Designing a nanobody against a Pseudomonas DUF2501 domain-containing protein

Target sequence: MSLKLSTLLLAASVSMCSVVQAAPAADMPDATTLKQIYDTSRSMSGLISYCVDQGVLKKDSLAEAKKMTDYVNNMPAKFDKSSGDAMEKNGRQGNIQGSDGKLVNISDAPQGLEAWCKGADEGLRQGLKSMQQ

Starting nanobody, numbered sequentially rather than by an antibody scheme: EVQLVESGGGLVQPGGSLRLSCAASGFTFFDLGMSWVRQAPGKGLEWVATIEPMLGSTDYVDSVQGRFTISRDNAKKSLYLQMNSLRAEDTAVYYCARLSFFSLLKGGRLEKRGQGTLVTVSS

Computed backbone of the complex, before any changes:
Amino acid sequence: MSLKLSTLLLAASVSMCSVVQAAPAADMPDATTLKQIYDTSRSMSGLISYCVDQGVLKKDSLAEAKKMTDYVNNMPAKFDKSSGDAMEKNGRQGNIQGSDGKLVNISDAPQGLEAWCKGADEGLRQGLKSMQQ
Amino acid sequence: EVQLVESGGGLVQPGGSLRLSCAASGFTFFDLGMSWVRQAPGKGLEWVATIEPMLGSTDYVDSVQGRFTISRDNAKKSLYLQMNSLRAEDTAVYYCARLSFFSLLKGGRLEKRGQGTLVTVSS
């Protein structure tokens, strides 16, 4: 079943309905969702590298991105990781795949590349901090 | 902690329009989407619309396609739902919701939704 959402909006119609009702402690996501999480983490890692190459972010953002991908890669579940290298390669070129399958470059983002990259870096660091509890 | 606050609901006649607002703490690269969902009296939650945070791509449930428009304003940290040509079946409590990548990693939880805003479409 194909969803008309960007790579970053995976399964939103189904997942958001399930979680919006404040369900009990969440179960481990299924293998399809874990593959999407993994692919997203690889794409985001590549995009952070692109932002560094463009001079918008400093190199220490690469270490933060590695923490994210290490966390996802070491999760205690089995899922399809076969598309990760392609996702990261696209990200290193500044490209993200939309839900329609078309690539869009973040240099074309409506808020501009600098705002996009700095927002991504802030989100990455806040997210990693939330994992450390 | 992210908080979501919905507003803009009310009583309207069929064919009327309303614009719902959702104040959020911000949009980030790791937001997989922001959505509107609704709950009609005596029914479960129904997904209405989603906007992708980075590129602004949108998607809608078939029953509202062409009548509702989801949008956002990053400067005001707000999500909107413009509802036109309202029908009695659109009567519901409307909630905004935020799907975060890191929340999914921690067990698939969405960011907390607000209390919702009631839309009543009635003659």
């Amino acid at each position: 079943m194909s969803l008309k959402l960007s790579t970053l909006l995976l399964a939103a119609s189904v997942s958001m309905c399930s979680v919006v009702q404040a369900a009990p402690a969440a179960d481990m996501p299924d293998a399809t969702t874990l593959k999407q999480i993994y692919d997203t983490s690889r794409s985001m890692s590549g995009l952070i590298s692109y932002c560094v190459d463009q001079g918008v972010l400093k190199k220490d953002s690469l270490a933060e991105a590695k923490k994210m991908t290490d966390y996802v890669n070491n999760m205690p579940a089995k899922f399809d990781k076969s598309s990760g290298d392609a996702m990261e390669k696209n990200g290193r070129q500044g490209n993200i795949q939309g839900s329609d399958g078309k690539l869009v470059n973040i240099s074309d983002a409506p808020q501009g590349l600098e705002a996009w990259c700095k927002g991504a870096d802030e989100g990455l660091r806040q997210g990693l901090k939330s994992m450390q509890q | 902690e992210v908080q979501l606050v919905e507003s803009g609901g009310g009583l309207v006649q069929p064919g009327g329009s309303l614009r719902l607002s959702c104040a959020a703490s911000g949009f980030t690269f790791f937001d997989l989407g922001m959505s509107w969902v609704r709950q009609a009296p005596g029914k479960g939650l129904e997904w209405v619309a989603t906007i992708e945070p980075m590129l602004g791509s949108t998607d809608y449930v078939d029953s509202v396609q062409g009548r509702f428009t989801i949008s956002r304003d990053n400067a005001k940290k707000s999500l909107y739902l413009q509802m036109n040509s309202l029908r009695a079946e659109d009567t519901a409590v409307y909630y905004c919701a935020r799907l975060s990548f890191f929340s999914l990693l921690k067990g698939g939880r969405l960011e907390k939704r607000g209390q919702g805003t009631l839309v009543t479409v009635s003659s």

Every structure and outcome here is a computed prediction, with nothing measured in a lab.

True or false: the Phe29Tyr+Phe101Ser mutant binds about as well as the starting nanobody, our first template? False; it is predicted to bind worse. In the template, Phe29 in CDR1 rests against target Met44, Trp116 and Ala120, while Phe101 in CDR3 covers target Ile37, Thr40, Ser41 and Met68. The mutant cannot be placed reliably. Adding a hydroxyl to one ring and removing the other could each spoil nonpolar packing.

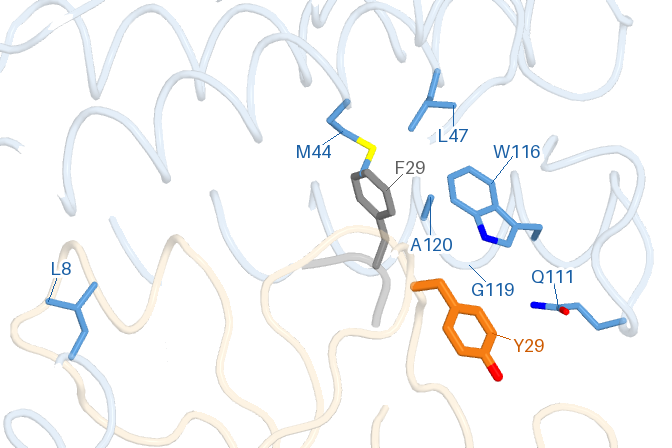
Phe29Tyr is shown with target Met44, Trp116 and Ala120, with the old side chain gray, the new one orange and target residues blue. Only one of the repeated predictions is pictured each time, with dashes for its possible hydrogen bonds; only those that persist from model to model count as bonds in the text.

Does Phe30Tyr+Leu110Ile hold the target as well as the template does? No, its predicted hold is weaker, and its position is uncertain. Phe30 in CDR1 sits among target Met44, Met68, Ala120, Gly123 and Leu124, and Leu110 in CDR3 meets target Met16 and Val19. Burying a hydroxyl in the greasy site around position 30 may be costly, though isoleucine's different branching could also matter.

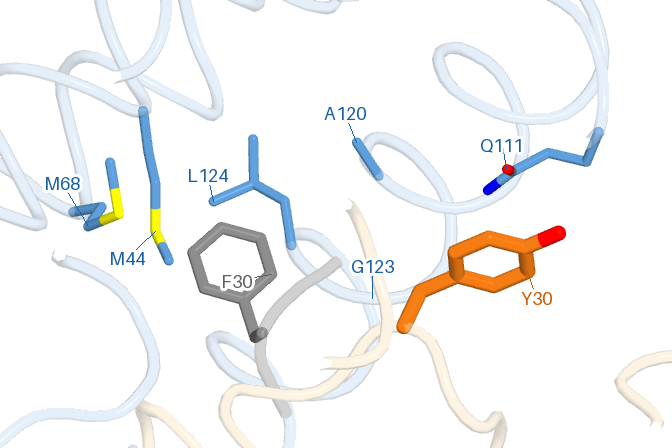
Phe30Tyr is laid onto the template's pose beside target Met44, Met68 and Leu124.

Would you agree that Ile51Val makes a better binder than the template? The prediction disagrees: they are about equal. Neither side chain at this CDR2 position keeps a steady contact with the target, which may be why losing a carbon matters little, even though the pose moves. The template keeps Ile51.

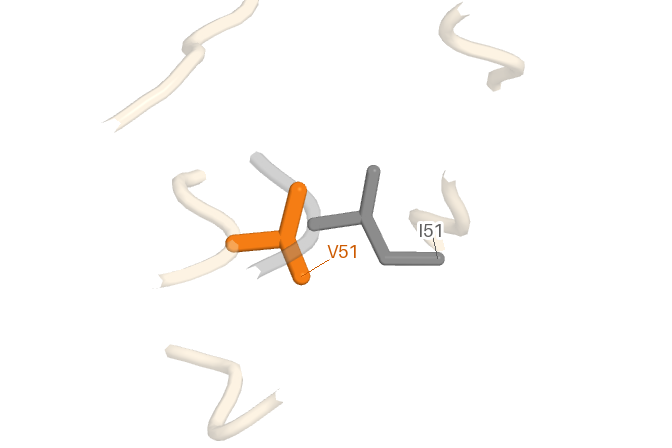
Ile51Val is shown with no target residue close enough to draw.

Is Met54Tyr+Phe101Trp+Leu104Phe+Leu105Val affinity-enhancing, affinity-reducing or neutral? Affinity-reducing, as modelled, with no dependable pose. Met54 in CDR2 lies against target Ile96 and Trp116. In CDR3, Phe101 and Leu104 share target Ile37, while Leu105 reaches target Tyr71, Val72, Met75 and Met131. Three side chains grow and one shrinks, so a poorer shape fit is plausible, but no single edit can be blamed.

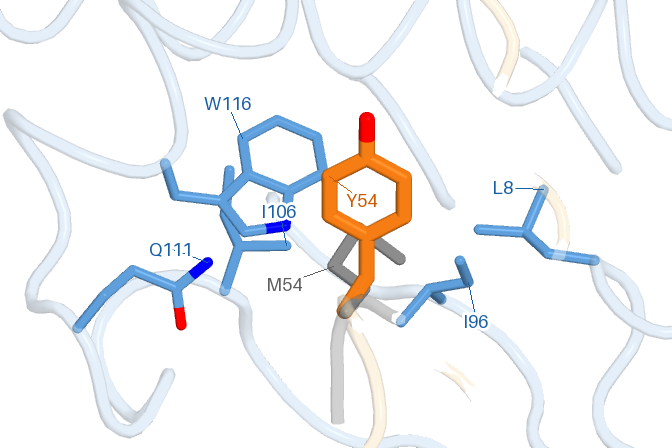
Met54Tyr is overlaid on the template's pose with target Ile96 and Trp116.

Glu52Ala+Phe102Asn and the template bind about equally: true or false? False; the mutant is expected to bind less well. Glu52 in CDR2 only grazes target Leu8, whereas Phe102 in CDR3 lies along a target helix at Leu124, Gly127 and Met131. The new contacts are uncertain, but small, polar asparagine seems a poor substitute for a ring on that nonpolar surface.

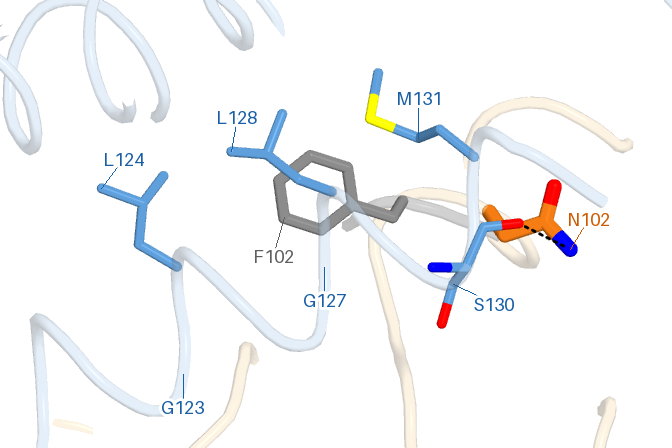
Phe102Asn is shown with target Leu124, Gly127 and Met131.

Does the nanobody keep its grip with Phe30Tyr+Leu32Arg+Asp59Asn+Gly107Thr? No, the computed grip weakens, and no clear binding arrangement emerges. Besides altering the well-packed Phe30, these edits replace Leu32 in CDR1, which brushes target Leu8 and Thr40; Asp59 in CDR2, which meets target Leu5; and Gly107 in CDR3, which skims target Ala26. The hydroxyl, the changed charges or a less flexible loop could each contribute.

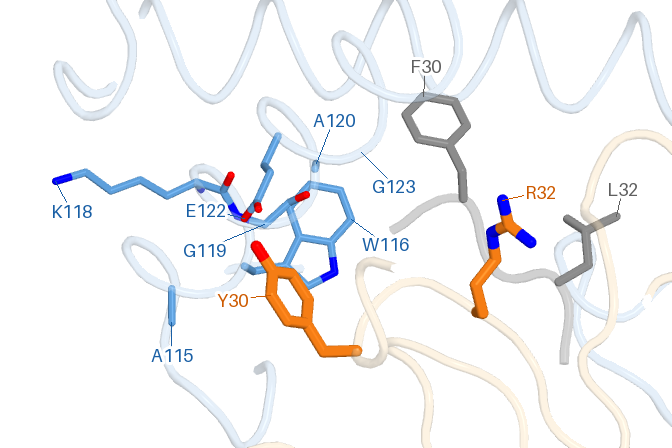
Phe30Tyr+Leu32Arg is laid onto the template's pose with target Trp116, Ala120, Glu122 and Gly123.

Leu32His+Phe101Trp improves on the template: agree or disagree? Disagree; predicted binding is worse. Binder Leu32 makes only glancing contact, but Phe101 already fits against target Ile37, Thr40, Ser41 and Met68. Tryptophan may be too bulky there, or histidine too polar nearby. The mutant's placement is too uncertain to tell.

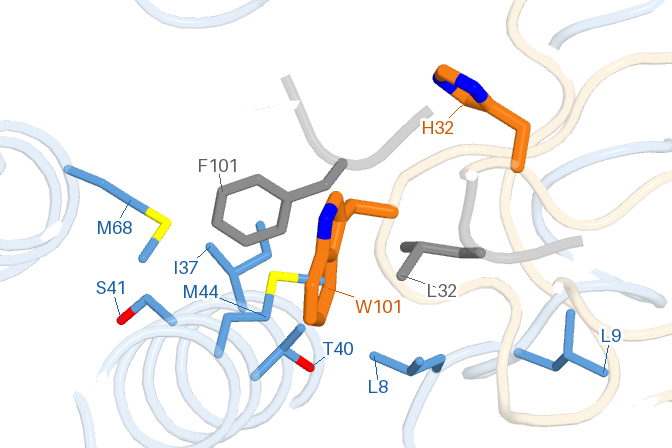
Leu32His+Phe101Trp is overlaid on the template's pose with target Ile37, Thr40, Ser41 and Met68.

Does Leu32Trp+Glu52Lys+Lys106Asn+Gly108Ile raise affinity, lower it or leave it alone? It lowers predicted affinity, leaving no trustworthy pose. Lys106 in CDR3 leans on target Met131, a contact that shorter asparagine might miss. Binder Leu32, Glu52 and Gly108 hardly reach the target, so their contacts say little about what the added bulk and reversed charge do.

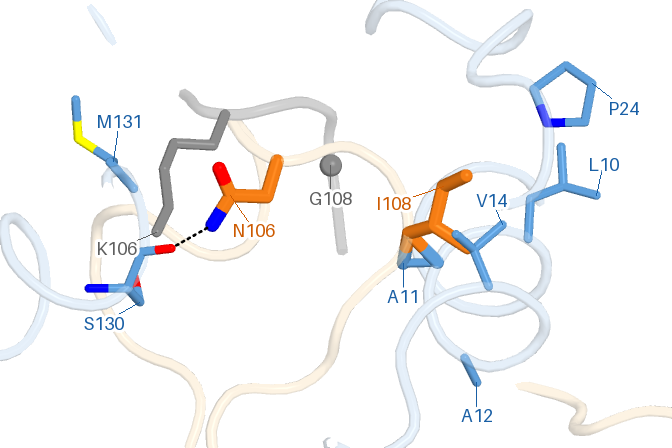
Lys106Asn+Gly108Ile is shown with target Pro24, Ser130 and Met131.

Is it true that Phe102Leu binds about as well as the template? No, it is predicted to bind worse, and the complex becomes uncertain. This lone edit isolates the CDR3 ring that covers target Leu124, Gly127 and Met131. Leucine is also hydrophobic, so greasiness alone seems insufficient. Glycine leaves a shallow opening on a helix face, which a broad, flat ring may fill better.

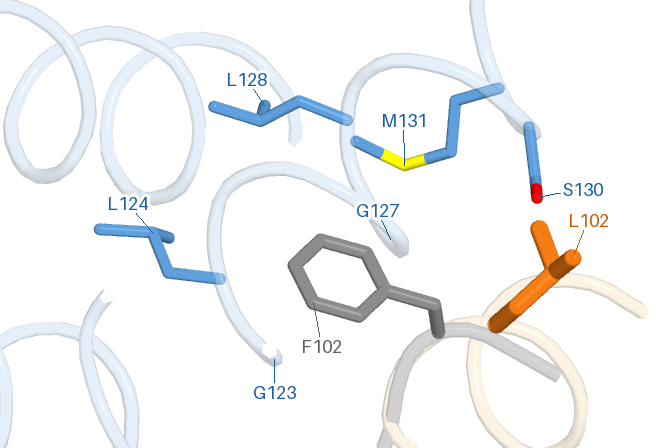
Phe102Leu is shown with target Leu124, Gly127, Leu128 and Met131.

Does Phe101Gly+Lys106Asn hold on as well as the template? No, its modelled hold is poorer, with no reliable geometry. Glycine removes the whole CDR3 side chain that spans target Ile37 and Met68, while asparagine shortens the one touching target Met131. Losing the ring is the likelier cause, though the pair does not prove it.

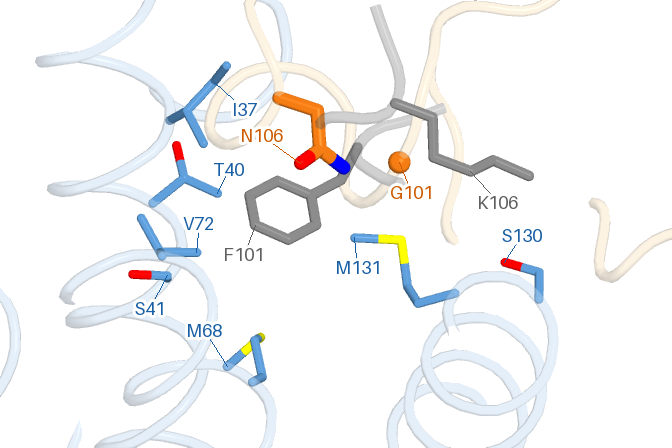
Phe101Gly+Lys106Asn is laid onto the template's pose with target Ile37, Met68 and Met131.

Phe29Leu is a better binder than the template: do you agree? Yes, it is predicted to bind better, and it becomes the template. Leucine keeps this CDR1 position's contacts with target Trp116 and Ala120 but gives up Met44. As the nanobody shifts, its Phe101 picks up target Met44 and its Asp59 leaves target Leu5. A smaller nonpolar side chain may let the neighbouring loops seat more comfortably.

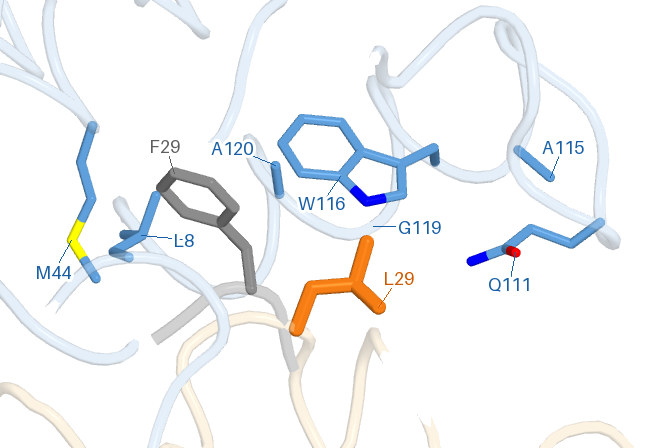
Phe29Leu is shown with target Met44, Trp116 and Ala120.

Would you class Phe30Tyr+Leu32Met+Ser35Asn+Phe101His as affinity-enhancing, affinity-reducing or neutral? Strongly affinity-reducing, by prediction, and its docking is unresolved. Leu32 and Ser35 in CDR1 merely brush the target, but binder Phe30 and Phe101 both press against target Met44 and Met68. Making both rings more polar probably undermines this shared hydrophobic patch, although neither edit is tested alone.

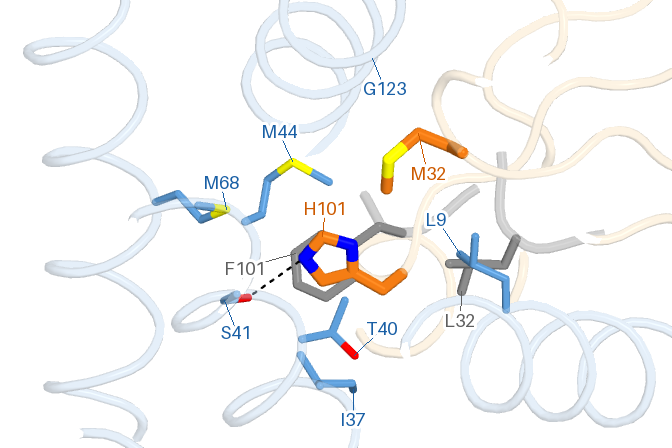
Leu32Met+Phe101His is shown with target Ile37, Thr40, Met44 and Met68.

True or false: Thr28Ser+Phe30Trp+Met34Leu+Arg109Pro binds about the same as the template? False; its computed binding is better, and all four edits join the template. In CDR1, Trp30 retains the packing against target Met44, Met68, Gly123 and Leu124 and adds a hydrogen bond to the backbone of target Ala120. Indole offers a broad nonpolar face and an NH donor, which may suit this site better than tyrosine's differently placed hydroxyl.

The other edits make little contact: Ser28 eases away from target Gly123, Pro109 in CDR3 loses a faint touch on target Val19, and position 34 has no steady partner before or after. In the altered pose, framework Lys77 forms a salt bridge with target Glu122, and binder Met54 trades its packing against target Trp116 for Met44. Binder Leu55 and Phe101 release target Val104 and Met44, respectively. Trp30 is an appealing explanation, but the credit belongs to the group.

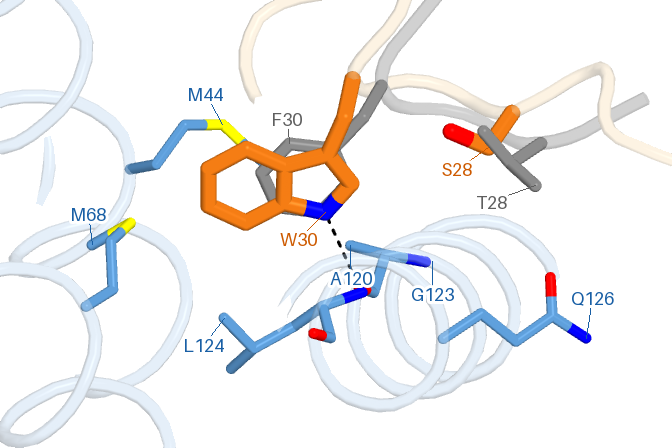
Thr28Ser+Phe30Trp is shown with target Met44, Met68, Ala120 and Gly123.

Does Gly33Lys+Ser103Asp hold the target as well as the template does? Yes, and it is predicted to hold far better, so both edits enter the template. Neither position 33 in CDR1 nor 103 in CDR3 ends up in steady contact with the target; beforehand, Gly33 just grazes target Leu9. The nanobody repositions, bringing its Leu32 onto target Thr40 and its Phe102 onto target Met68. The new charges may influence loop shape, but direct contacts do not explain the gain.

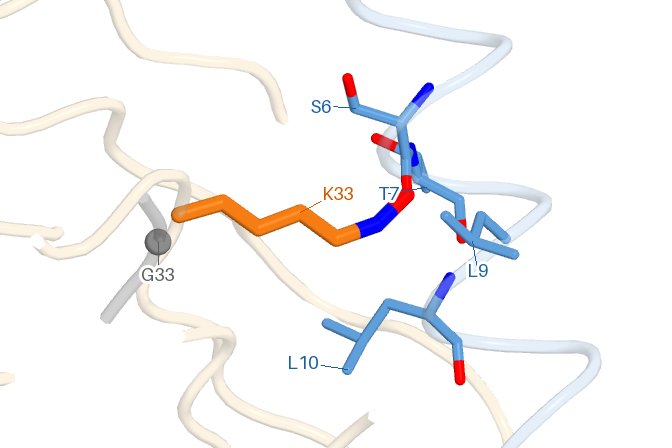
Gly33Lys is shown with target Ser6, Thr7, Leu9 and Leu10.

Leu29Tyr+Met54Tyr binds better than the template: agree or disagree? Disagree; it is predicted to bind far worse, and the template stands. In a shifted pose, Tyr29 keeps target Gly119 and Ala120 and hydrogen-bonds to target Gln111, but loses leucine's packing against target Trp116. Tyr54 keeps target Met44 and lies against Ile96 and Trp116, but loses methionine's contact with target Thr40 and its backbone hydrogen bond to target Trp116. One or both rings may push the loops out of place, at a cost the new contacts do not repay.

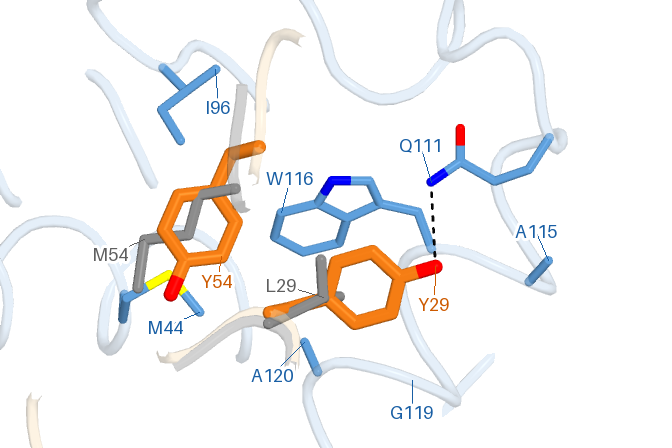
Leu29Tyr+Met54Tyr is shown with target Met44, Ile96, Gln111 and Trp116.

The best design overall carries Thr28Ser+Phe29Leu+Phe30Trp+Gly33Lys+Met34Leu+Ser103Asp+Arg109Pro and is predicted to bind far better than the start, with a confidently modelled interface.

Final sequence: EVQLVESGGGLVQPGGSLRLSCAASGFSLWDLKLSWVRQAPGKGLEWVATIEPMLGSTDYVDSVQGRFTISRDNAKKSLYLQMNSLRAEDTAVYYCARLSFFDLLKGGPLEKRGQGTLVTVSS

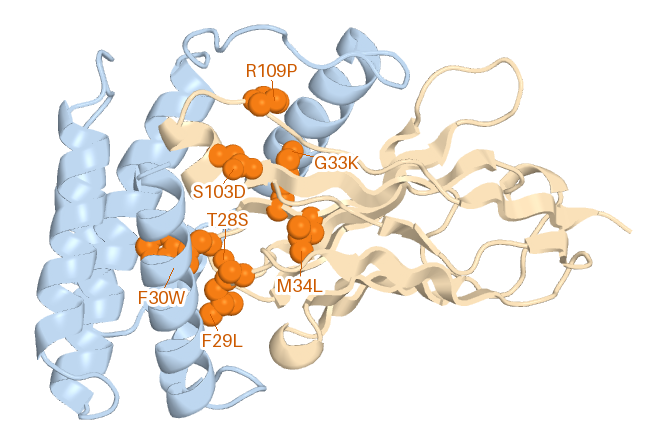
The final complex shows the target in pale blue and the binder in pale orange, with side chains that differ from the start as orange spheres.

Against this target, the predictions favor well-fitted hydrophobic side chains laid across its helices. In CDR1, that means leucine at 29 against target Trp116 and Ala120, and tryptophan at 30 among target Met44, Met68 and Leu124. In CDR3, it means phenylalanine at 101 by target Ile37 and Met68 and at 102 over target Gly127, supported by binder Leu104, Leu105 and Lys106. The binder's flexible Met54 adds packing, and its Lys77 pairs with target Glu122. Binder Lys33 and Asp103 are favored together, apparently for indirect reasons.

The predictions disfavor replacing the ring at binder position 102 with leucine. On the weaker evidence of combined edits, they also argue against tyrosine at 29, 30 or 54, asparagine at 102 or 106, and smaller, more polar or bulkier replacements for Phe101.